The target is replication initiator protein A from Ruminococcus.

Target sequence: MSDKAFLKLPRVLITEPLRSKLSDSAIVLYSYLISLYELSVRNGERFRDKNGRYYVVCPISTVMRLLNCCNNKAESVYTQLENQNLISANGRDSARRI

Starting nanobody: EVQLVESGGGLVQAGGFLRLSCELRGSISFIPLVAWFRQAPGKEREFVAGMFSYTFYAEFVKGRFTISRDNAKSTVYLQMSSLKPEDTAIYFCARLDLDRFSYDESGVDYWGRGTQVTVSS

Computed backbone of the complex, before any changes:
Amino acid sequence: MSDKAFLKLPRVLITEPLRSKLSDSAIVLYSYLISLYELSVRNGERFRDKNGRYYVVCPISTVMRLLNCCNNKAESVYTQLENQNLISANGRDSARRI
Amino acid sequence: EVQLVESGGGLVQAGGFLRLSCELRGSISFIPLVAWFRQAPGKEREFVAGMFSYTFYAEFVKGRFTISRDNAKSTVYLQMSSLKPEDTAIYFCARLDLDRFSYDESGVDYWGRGTQVTVSS
Repeated sequence: MSDKAFLKLPRVLITEPLRSKLSDSAIVLYSYLISLYELSVRNGERFRDKNGRYYVVCPISTVMRLLNCCNNKAESVYTQLENQNLISANGRDSARRI
Repeated sequence: EVQLVESGGGLVQAGGFLRLSCELRGSISFIPLVAWFRQAPGKEREFVAGMFSYTFYAEFVKGRFTISRDNAKSTVYLQMSSLKPEDTAIYFCARLDLDRFSYDESGVDYWGRGTQVTVSS
């Protein structure tokens, strides 16, 4: 196996209706969030909230590094995902749920 | 192992309603893309409705069916109303592959075994 990491881009994100509703940055972020979840599952860990919904932890600082952007841009990208019902990110901590 | 378990089918009078359920067992996608297909006797299986972060419906549905989900229960529902005899079919739950993504059978990676819906006149 190659020792280089890669990030899958699910075709659903670049297909209408989502293609025209998400910025390229939002598509990158969501692809990354899926990869965090898949890693959790592979490691035998799945985080569930008190309502039994699966979630991943992705602090805003991680988003800023991933997208090489400021806080306002990172927040805007999260808002795009929320507006399309792809995430439900409302914790006061750094956790984001999907 | 991934399993899709349908329930809620049965016999109903024309104009009636049913709610089909599809529980995803064994392996859980973050947000799964789930669709309902149906196959009437002697016909090809056809797409009915699908749900990801958004919902989408075949045109013949004409607002009569509603797809929804409960993520905590890993369950997707198809609320069927104003049922007609031509809705008689085996209804299959299916999970579509997000990576390959297609709204037809070619995009399906797991099928349920189906649940019979029979609409009498």

All structures and binding effects described here are computational predictions that only experiments could confirm.

The first mutant combines I28E, D99S and F101I. In the starting binder, the Ile28 backbone hydrogen-bonds to target Tyr37, Asp99 forms a salt bridge with target Lys8 and a backbone bond with Arg11, and Phe101 rests on target Arg11, Val12 and Thr15. Predicted binding is much weaker, and no reliable pose emerges. Losing a charge pair and an aromatic ring together could explain this, but the edits cannot be separated.

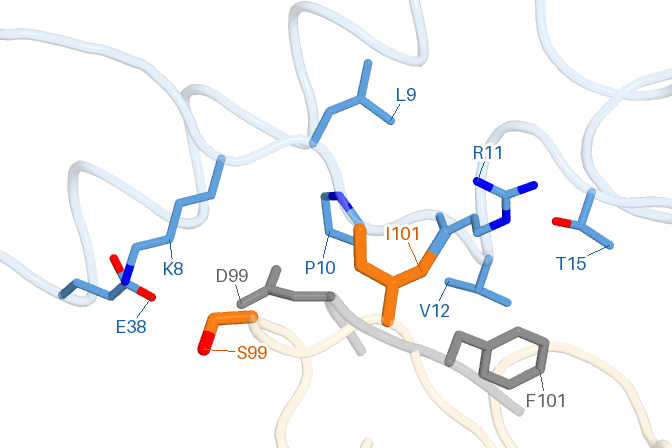
F101I and D99S beside target Lys8, Arg11, Val12 and Thr15, with old side chains gray, new ones orange and target residues blue. In every panel, a dashed line is a polar contact in that particular model; a bond that most other predictions lack is treated as absent in the text.

Next, I28T and F101P revisit two of those sites, alongside S53R. Binder Ser53 hydrogen-bonds to the backbone of target Gln84 and lies against Asn85 and Leu86. This mutant is expected to be a far weaker binder than the start. Its placement is uncertain, though arginine may be too long for the serine's site, and proline may distort CDR3.

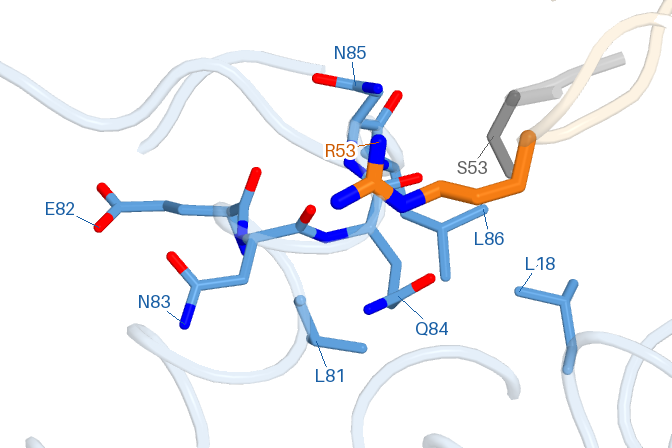
S53R, laid onto the earlier pose, near target Gln84, Asn85 and Leu86.

F30T, F52L and L98V change three hydrophobic binder residues. Phe30 sits among target Tyr30, Leu33, Ile34, Tyr37, Val56 and Ile98; Phe52 touches target Val12, Leu18 and Leu86; and Leu98 pairs its backbone with target Arg11 and Val12. Predicted binding is again much weaker, with no dependable pose. All three side chains shrink, so the binder probably buries less nonpolar surface.

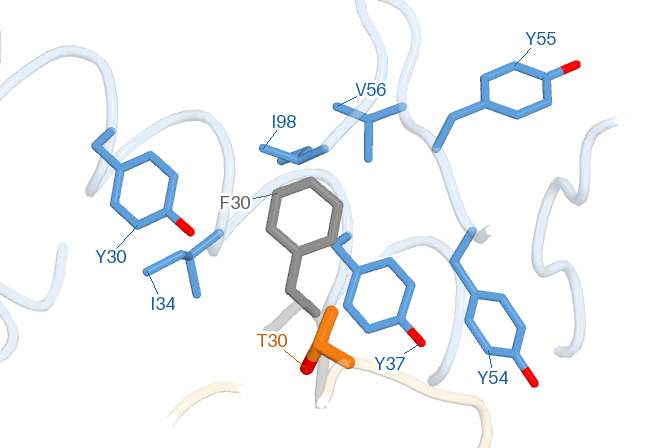
F30T, laid onto the earlier pose, among target Tyr30, Ile34, Tyr37 and Ile98.

Still on the starting design, F30I alters the same CDR1 ring, together with S29G and Y54F. Binder Ser29 grazes target Tyr37, and binder Tyr54, in CDR2, lies on target Pro17 and Leu18. Predicted binding is stronger, and this mutant becomes the running best. Phe54 keeps both partners and adds target Val12, suggesting that a ring without a hydroxyl suits this nonpolar patch. Gly29 makes only glancing contacts, and Ile30 retains just target Tyr37, so the CDR1 contacts offer no clear reason for the gain.

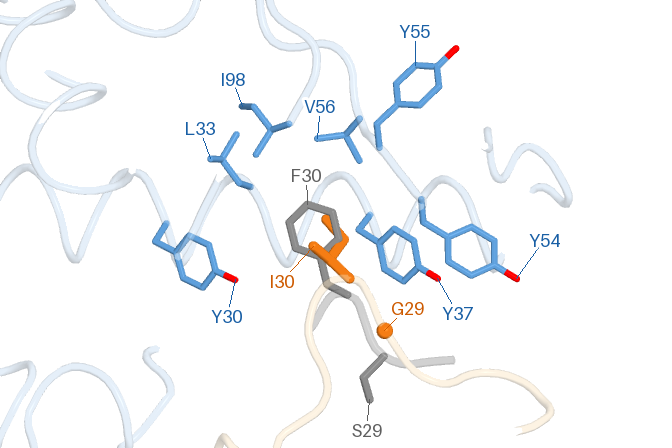
F30I and S29G near target Tyr30, Leu33, Tyr37 and Tyr54.

On that background come G26D, I31Q and L33Y, all in CDR1. Binder Gly26 has no steady partner, Ile31 touches target Leu86, and binder Leu33 just reaches target Val12. The result is much weaker predicted binding. Gln31 contacts target Asn85, Leu86 and Ile87, while Asp26 and Tyr33 make little or no contact. In CDR3, Leu98 gains target Pro10, but the backbone bonds from Leu98 to target Val12 and from Asp99 to target Arg11 disappear, which may outweigh the additions.

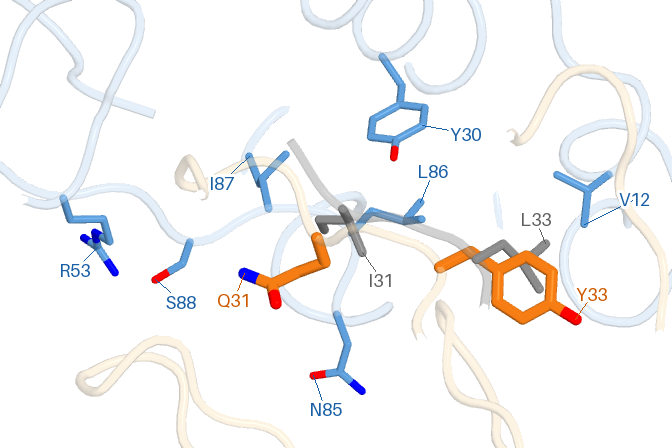
I31Q and L33Y with target Val12, Asn85, Leu86 and Ile87.

Another mutant carries I30F, F52W and S53V. Binder Ile30 leans on target Tyr37, Phe52 spans target Val12, Leu18 and Leu86, and Ser53 bonds to the target's Gln84 backbone. It is expected to bind far more weakly than the running best, and it cannot be placed reliably. A larger ring next to a branched valine may overcrowd the CDR2 site.

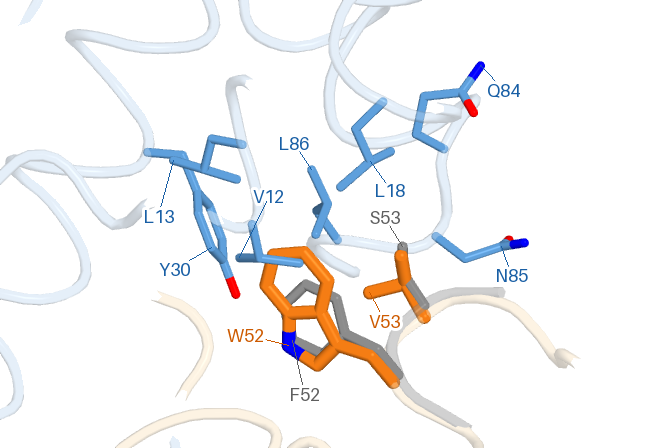
F52W and S53V, laid onto the earlier pose, near target Val12, Leu18, Gln84 and Leu86.

G29S and F54Y restore two starting residues, and I31V accompanies them. Binder Gly29 brushes target Tyr37 and Tyr54, Ile31 meets target Leu86, and Phe54 covers target Val12, Pro17 and Leu18. Predicted binding is weaker. Ser29 has no steady contact, Val31 moves to target Ile98, and the restored tyrosine loses target Val12. That fits a preference for phenylalanine at binder position 54, without isolating it.

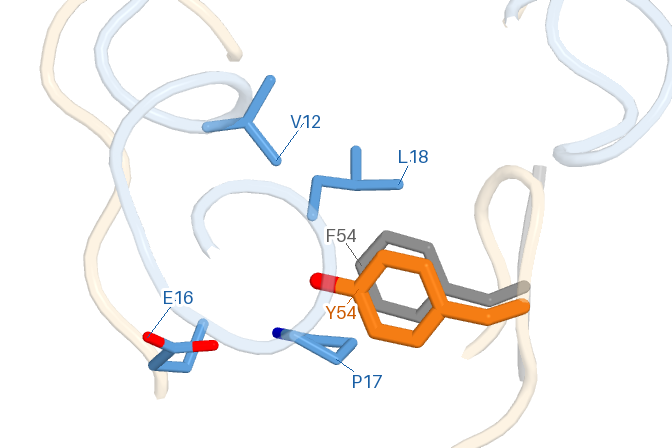
F54Y beside target Val12, Pro17 and Leu18.

G26Y, G29F and R100E act at the rim, where binder Gly26 is free, Gly29 skims target Tyr37 and Tyr54, and Arg100 grazes target Arg11. This mutant is expected to be a weaker binder. The pose shifts, with Phe29 settling against target Leu33, Val56 and Ile87 and forming a backbone bond to Ser88. Tyr26 touches only lightly, and Glu100 has no steady partner. Binder Leu98 loses its backbone bonds to target Arg11 and Val12, so the new CDR1 contacts seem to come at CDR3's expense.

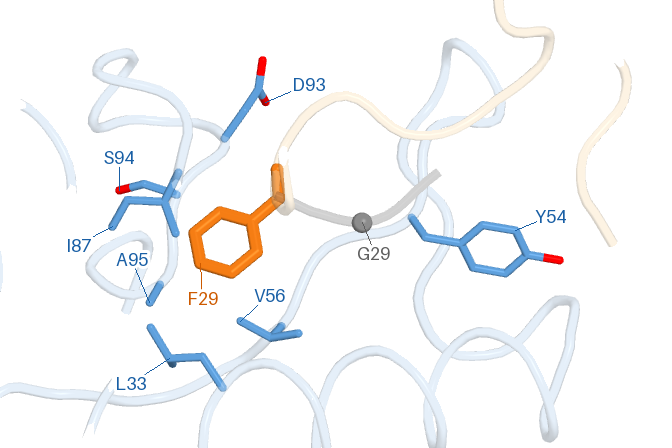
G29F near target Leu33, Val56 and Ile87, with the old binder laid onto the new pose.

S27G, S53I and L98G follow. Binder Ser27 scarcely reaches target Arg46, Ser53 sits against target Gln84 through Leu86, and Leu98 adds side-chain contact with target Val12 to its backbone pairing. Predicted binding is much weaker, and the pose is unresolved. Glycine at 98 removes that side chain and may loosen the paired backbone, while isoleucine may crowd position 53.

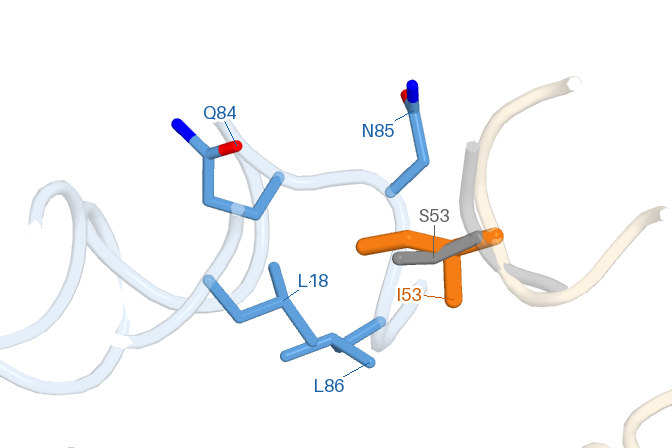
S53I, laid onto the earlier pose, with target Leu18, Gln84, Asn85 and Leu86.

I30T, F52V and S53T replace the binder's isoleucine on target Tyr37, its ring between target Val12, Leu18 and Leu86, and its serine at target Gln84. A much weaker binder is expected, with no trustworthy pose. Threonine preserves the hydroxyl at 53 but adds a branch, and valine probably cannot span the patch that Phe52 covers.

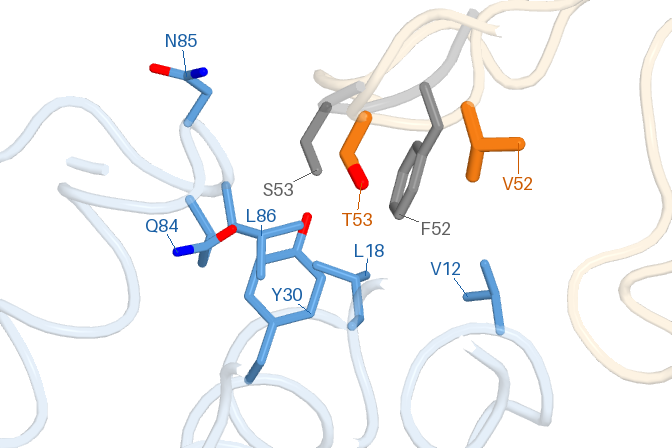
S53T and F52V, laid onto the earlier pose, near target Val12, Leu18, Gln84 and Leu86.

The next set is S53N, L98D and R100W. Binder Ser53 bonds to target Gln84, Leu98 pairs with target Arg11 and Val12, and Arg100 lightly meets that same arginine. Predicted binding is far weaker than for the running best. There is no reliable structure to inspect, but placing a charged aspartate against target Val12 is a plausible cost.

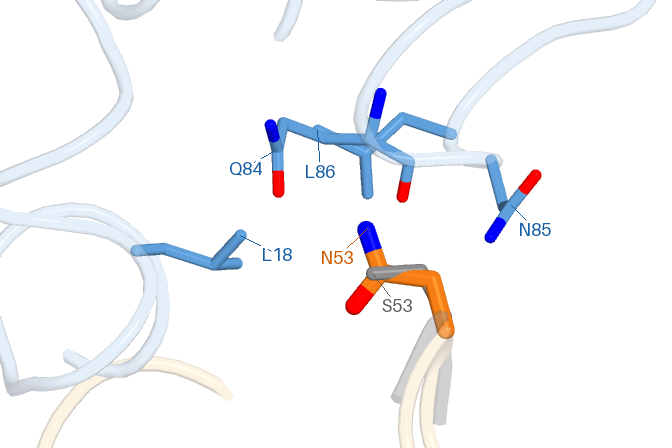
S53N, laid onto the earlier pose, beside target Gln84, Asn85 and Leu86.

L33D, F54L and Y103R put an edit in each CDR. Binder Leu33 grazes target Val12, Phe54 lies over target Val12, Pro17 and Leu18, and Tyr103 hydrogen-bonds to the target's Glu16 backbone. Here too predicted binding is much weaker, without a settled pose. A new charge and a lost ring may both be unwelcome around target Val12.

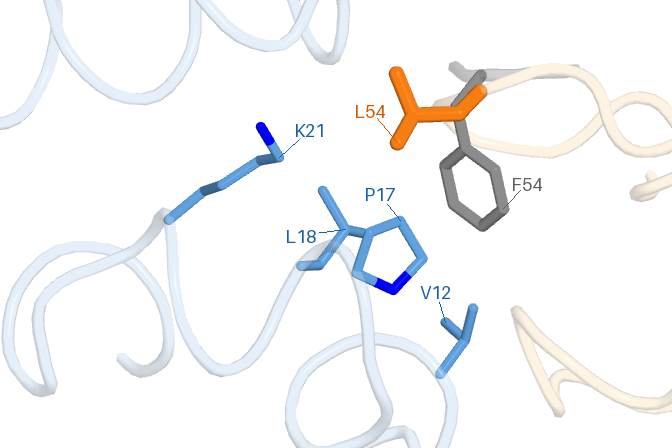
F54L, laid onto the earlier pose, near target Val12, Pro17, Leu18 and Lys21.

I31V, S53G and D99F come next. Binder Ile31 touches target Leu86, Ser53 bonds to target Gln84, and Asp99 holds the salt bridge to target Lys8. This mutant is expected to be a stronger binder and becomes the running best. Phe99 keeps the backbone bond to target Arg11 and lies across Lys8, Leu9, Pro10 and Ile34, so nonpolar burial may more than repay the lost charge pair. Val31 stays on target Leu86, and Gly53 only skims its site, perhaps letting the binder settle differently. Binder Ser27 gains target Val41, and the Ile28 and Gly29 backbones bond to target Tyr37, although Tyr103 loses its bond to target Glu16. No single edit can claim the gain.

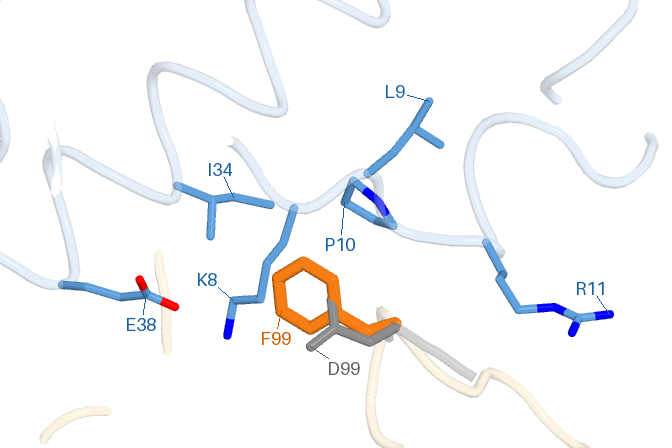
D99F among target Lys8, Leu9, Pro10, Arg11 and Ile34.

That design then receives G29I, I30M and F99I. Binder Gly29 bonds to target Tyr37, Ile30 now nestles among target Leu33, Ile34, Tyr37 and Ile87, and Phe99 reaches from target Lys8 to Ile34. Predicted binding is much weaker. Ile29 touches target Tyr37 and Ile98 without the hydrogen bond, Met30 moves to target Arg53, Arg97 and Ile98, and Ile99 misses target Leu9 and Ile34. Binder framework Arg69 also loses its bond to target Asn85. A displaced CDR1 and a shorter reach at 99 may both contribute.

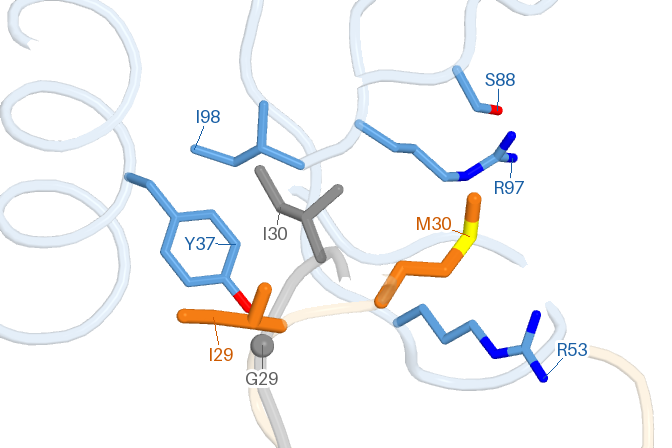
I30M and G29I near target Tyr37, Arg53, Arg97 and Ile98, with the old binder laid onto the new pose.

G26L, G53E and F101W enlarge three binder residues. Gly26 has no steady contact, Gly53 skims target Gln84 through Leu86, and Phe101 rests on target Arg11, Val12 and Thr15. The mutant is expected to bind much more weakly, and its pose is uncertain. Glutamate may bring unwanted bulk and charge near the target backbone, and tryptophan may not fit the phenylalanine's site.

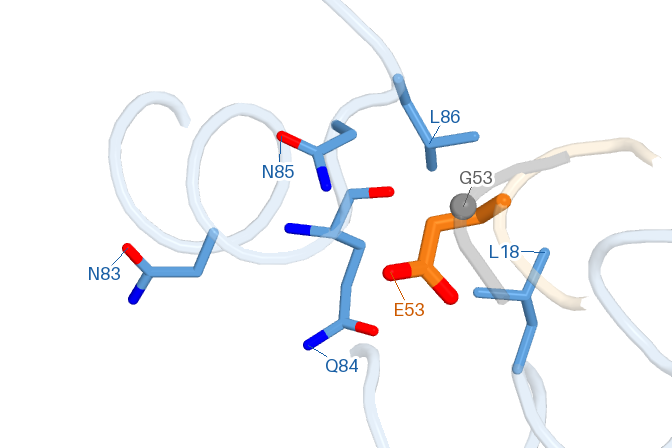
G53E beside target Asn83, Gln84, Asn85 and Leu86.

G26V, I30E and F99L change the binder's free glycine, its isoleucine among target Leu33, Ile34, Tyr37 and Ile87, and its ring across target Lys8, Leu9, Pro10 and Ile34. Predicted binding is far weaker. The pose shifts, and Glu30 only grazes target Tyr37 and Tyr54, as might be expected of a charge avoiding a nonpolar patch. CDR1 loses its bonds to target Tyr37 and its contact with Val41, and Val26 finds no partner. Leu99, like isoleucine, misses target Leu9 and Ile34. Added contacts with target Glu16 and Pro17 apparently do not compensate.

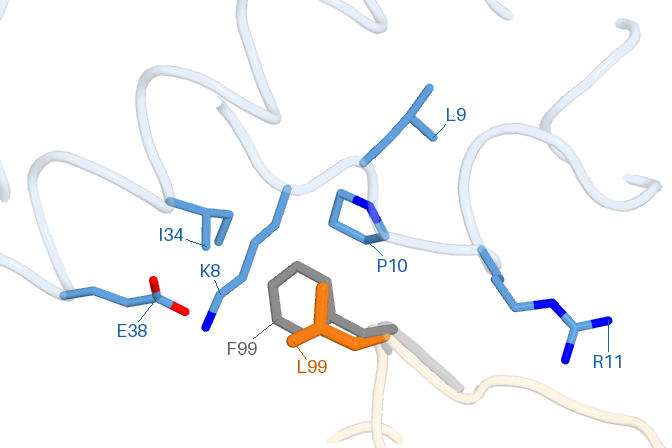
F99L with target Lys8, Leu9, Pro10 and Ile34.

The best design overall carries S29G, F30I and Y54F together with I31V, S53G and D99F. Its interface is modelled with confidence, and its predicted binding is much stronger than that of the start.

Final nanobody: EVQLVESGGGLVQAGGFLRLSCELRGSIGIVPLVAWFRQAPGKEREFVAGMFGFTFYAEFVKGRFTISRDNAKSTVYLQMSSLKPEDTAIYFCARLDLFRFSYDESGVDYWGRGTQVTVSS

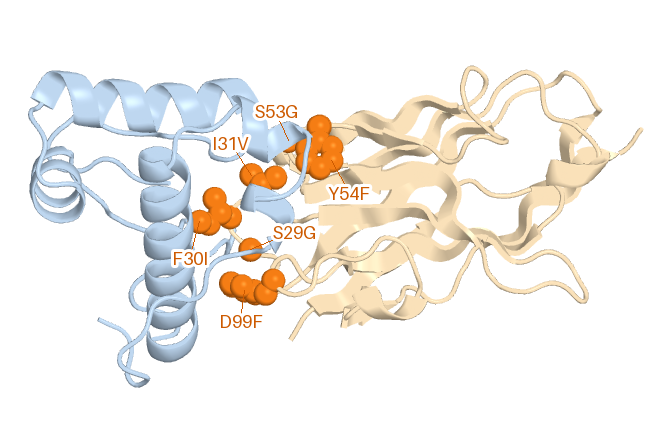
The final complex, with the target pale blue, the binder pale orange and side chains that differ from the start as orange spheres.

Against this target, the predictions favor hydrophobic side chains held in register by backbone hydrogen bonds, though each preference is inferred from edits made in groups. In CDR3, they favor Leu98 paired with target Arg11 and Val12, Phe99 reaching target Leu9 and Ile34, and Phe101 over target Arg11, Val12 and Thr15. In CDR2, they favor phenylalanines at 52 and 54 on the patch formed by target Val12, Pro17, Leu18 and Leu86, with a very small residue, glycine or serine, between them. In CDR1, they favor glycine at 29, backbone bonds to target Tyr37, and nonpolar residues such as Ile30 and Val31.

The changes to avoid are those that accompany weaker predicted binding: anything larger than serine at binder position 53, polar or charged residues at 30, 31 or 98, replacement of Phe52 or Phe101, aliphatic substitutes for the rings at 54 and 99, and new CDR1 contacts that cost CDR3 its backbone pairing.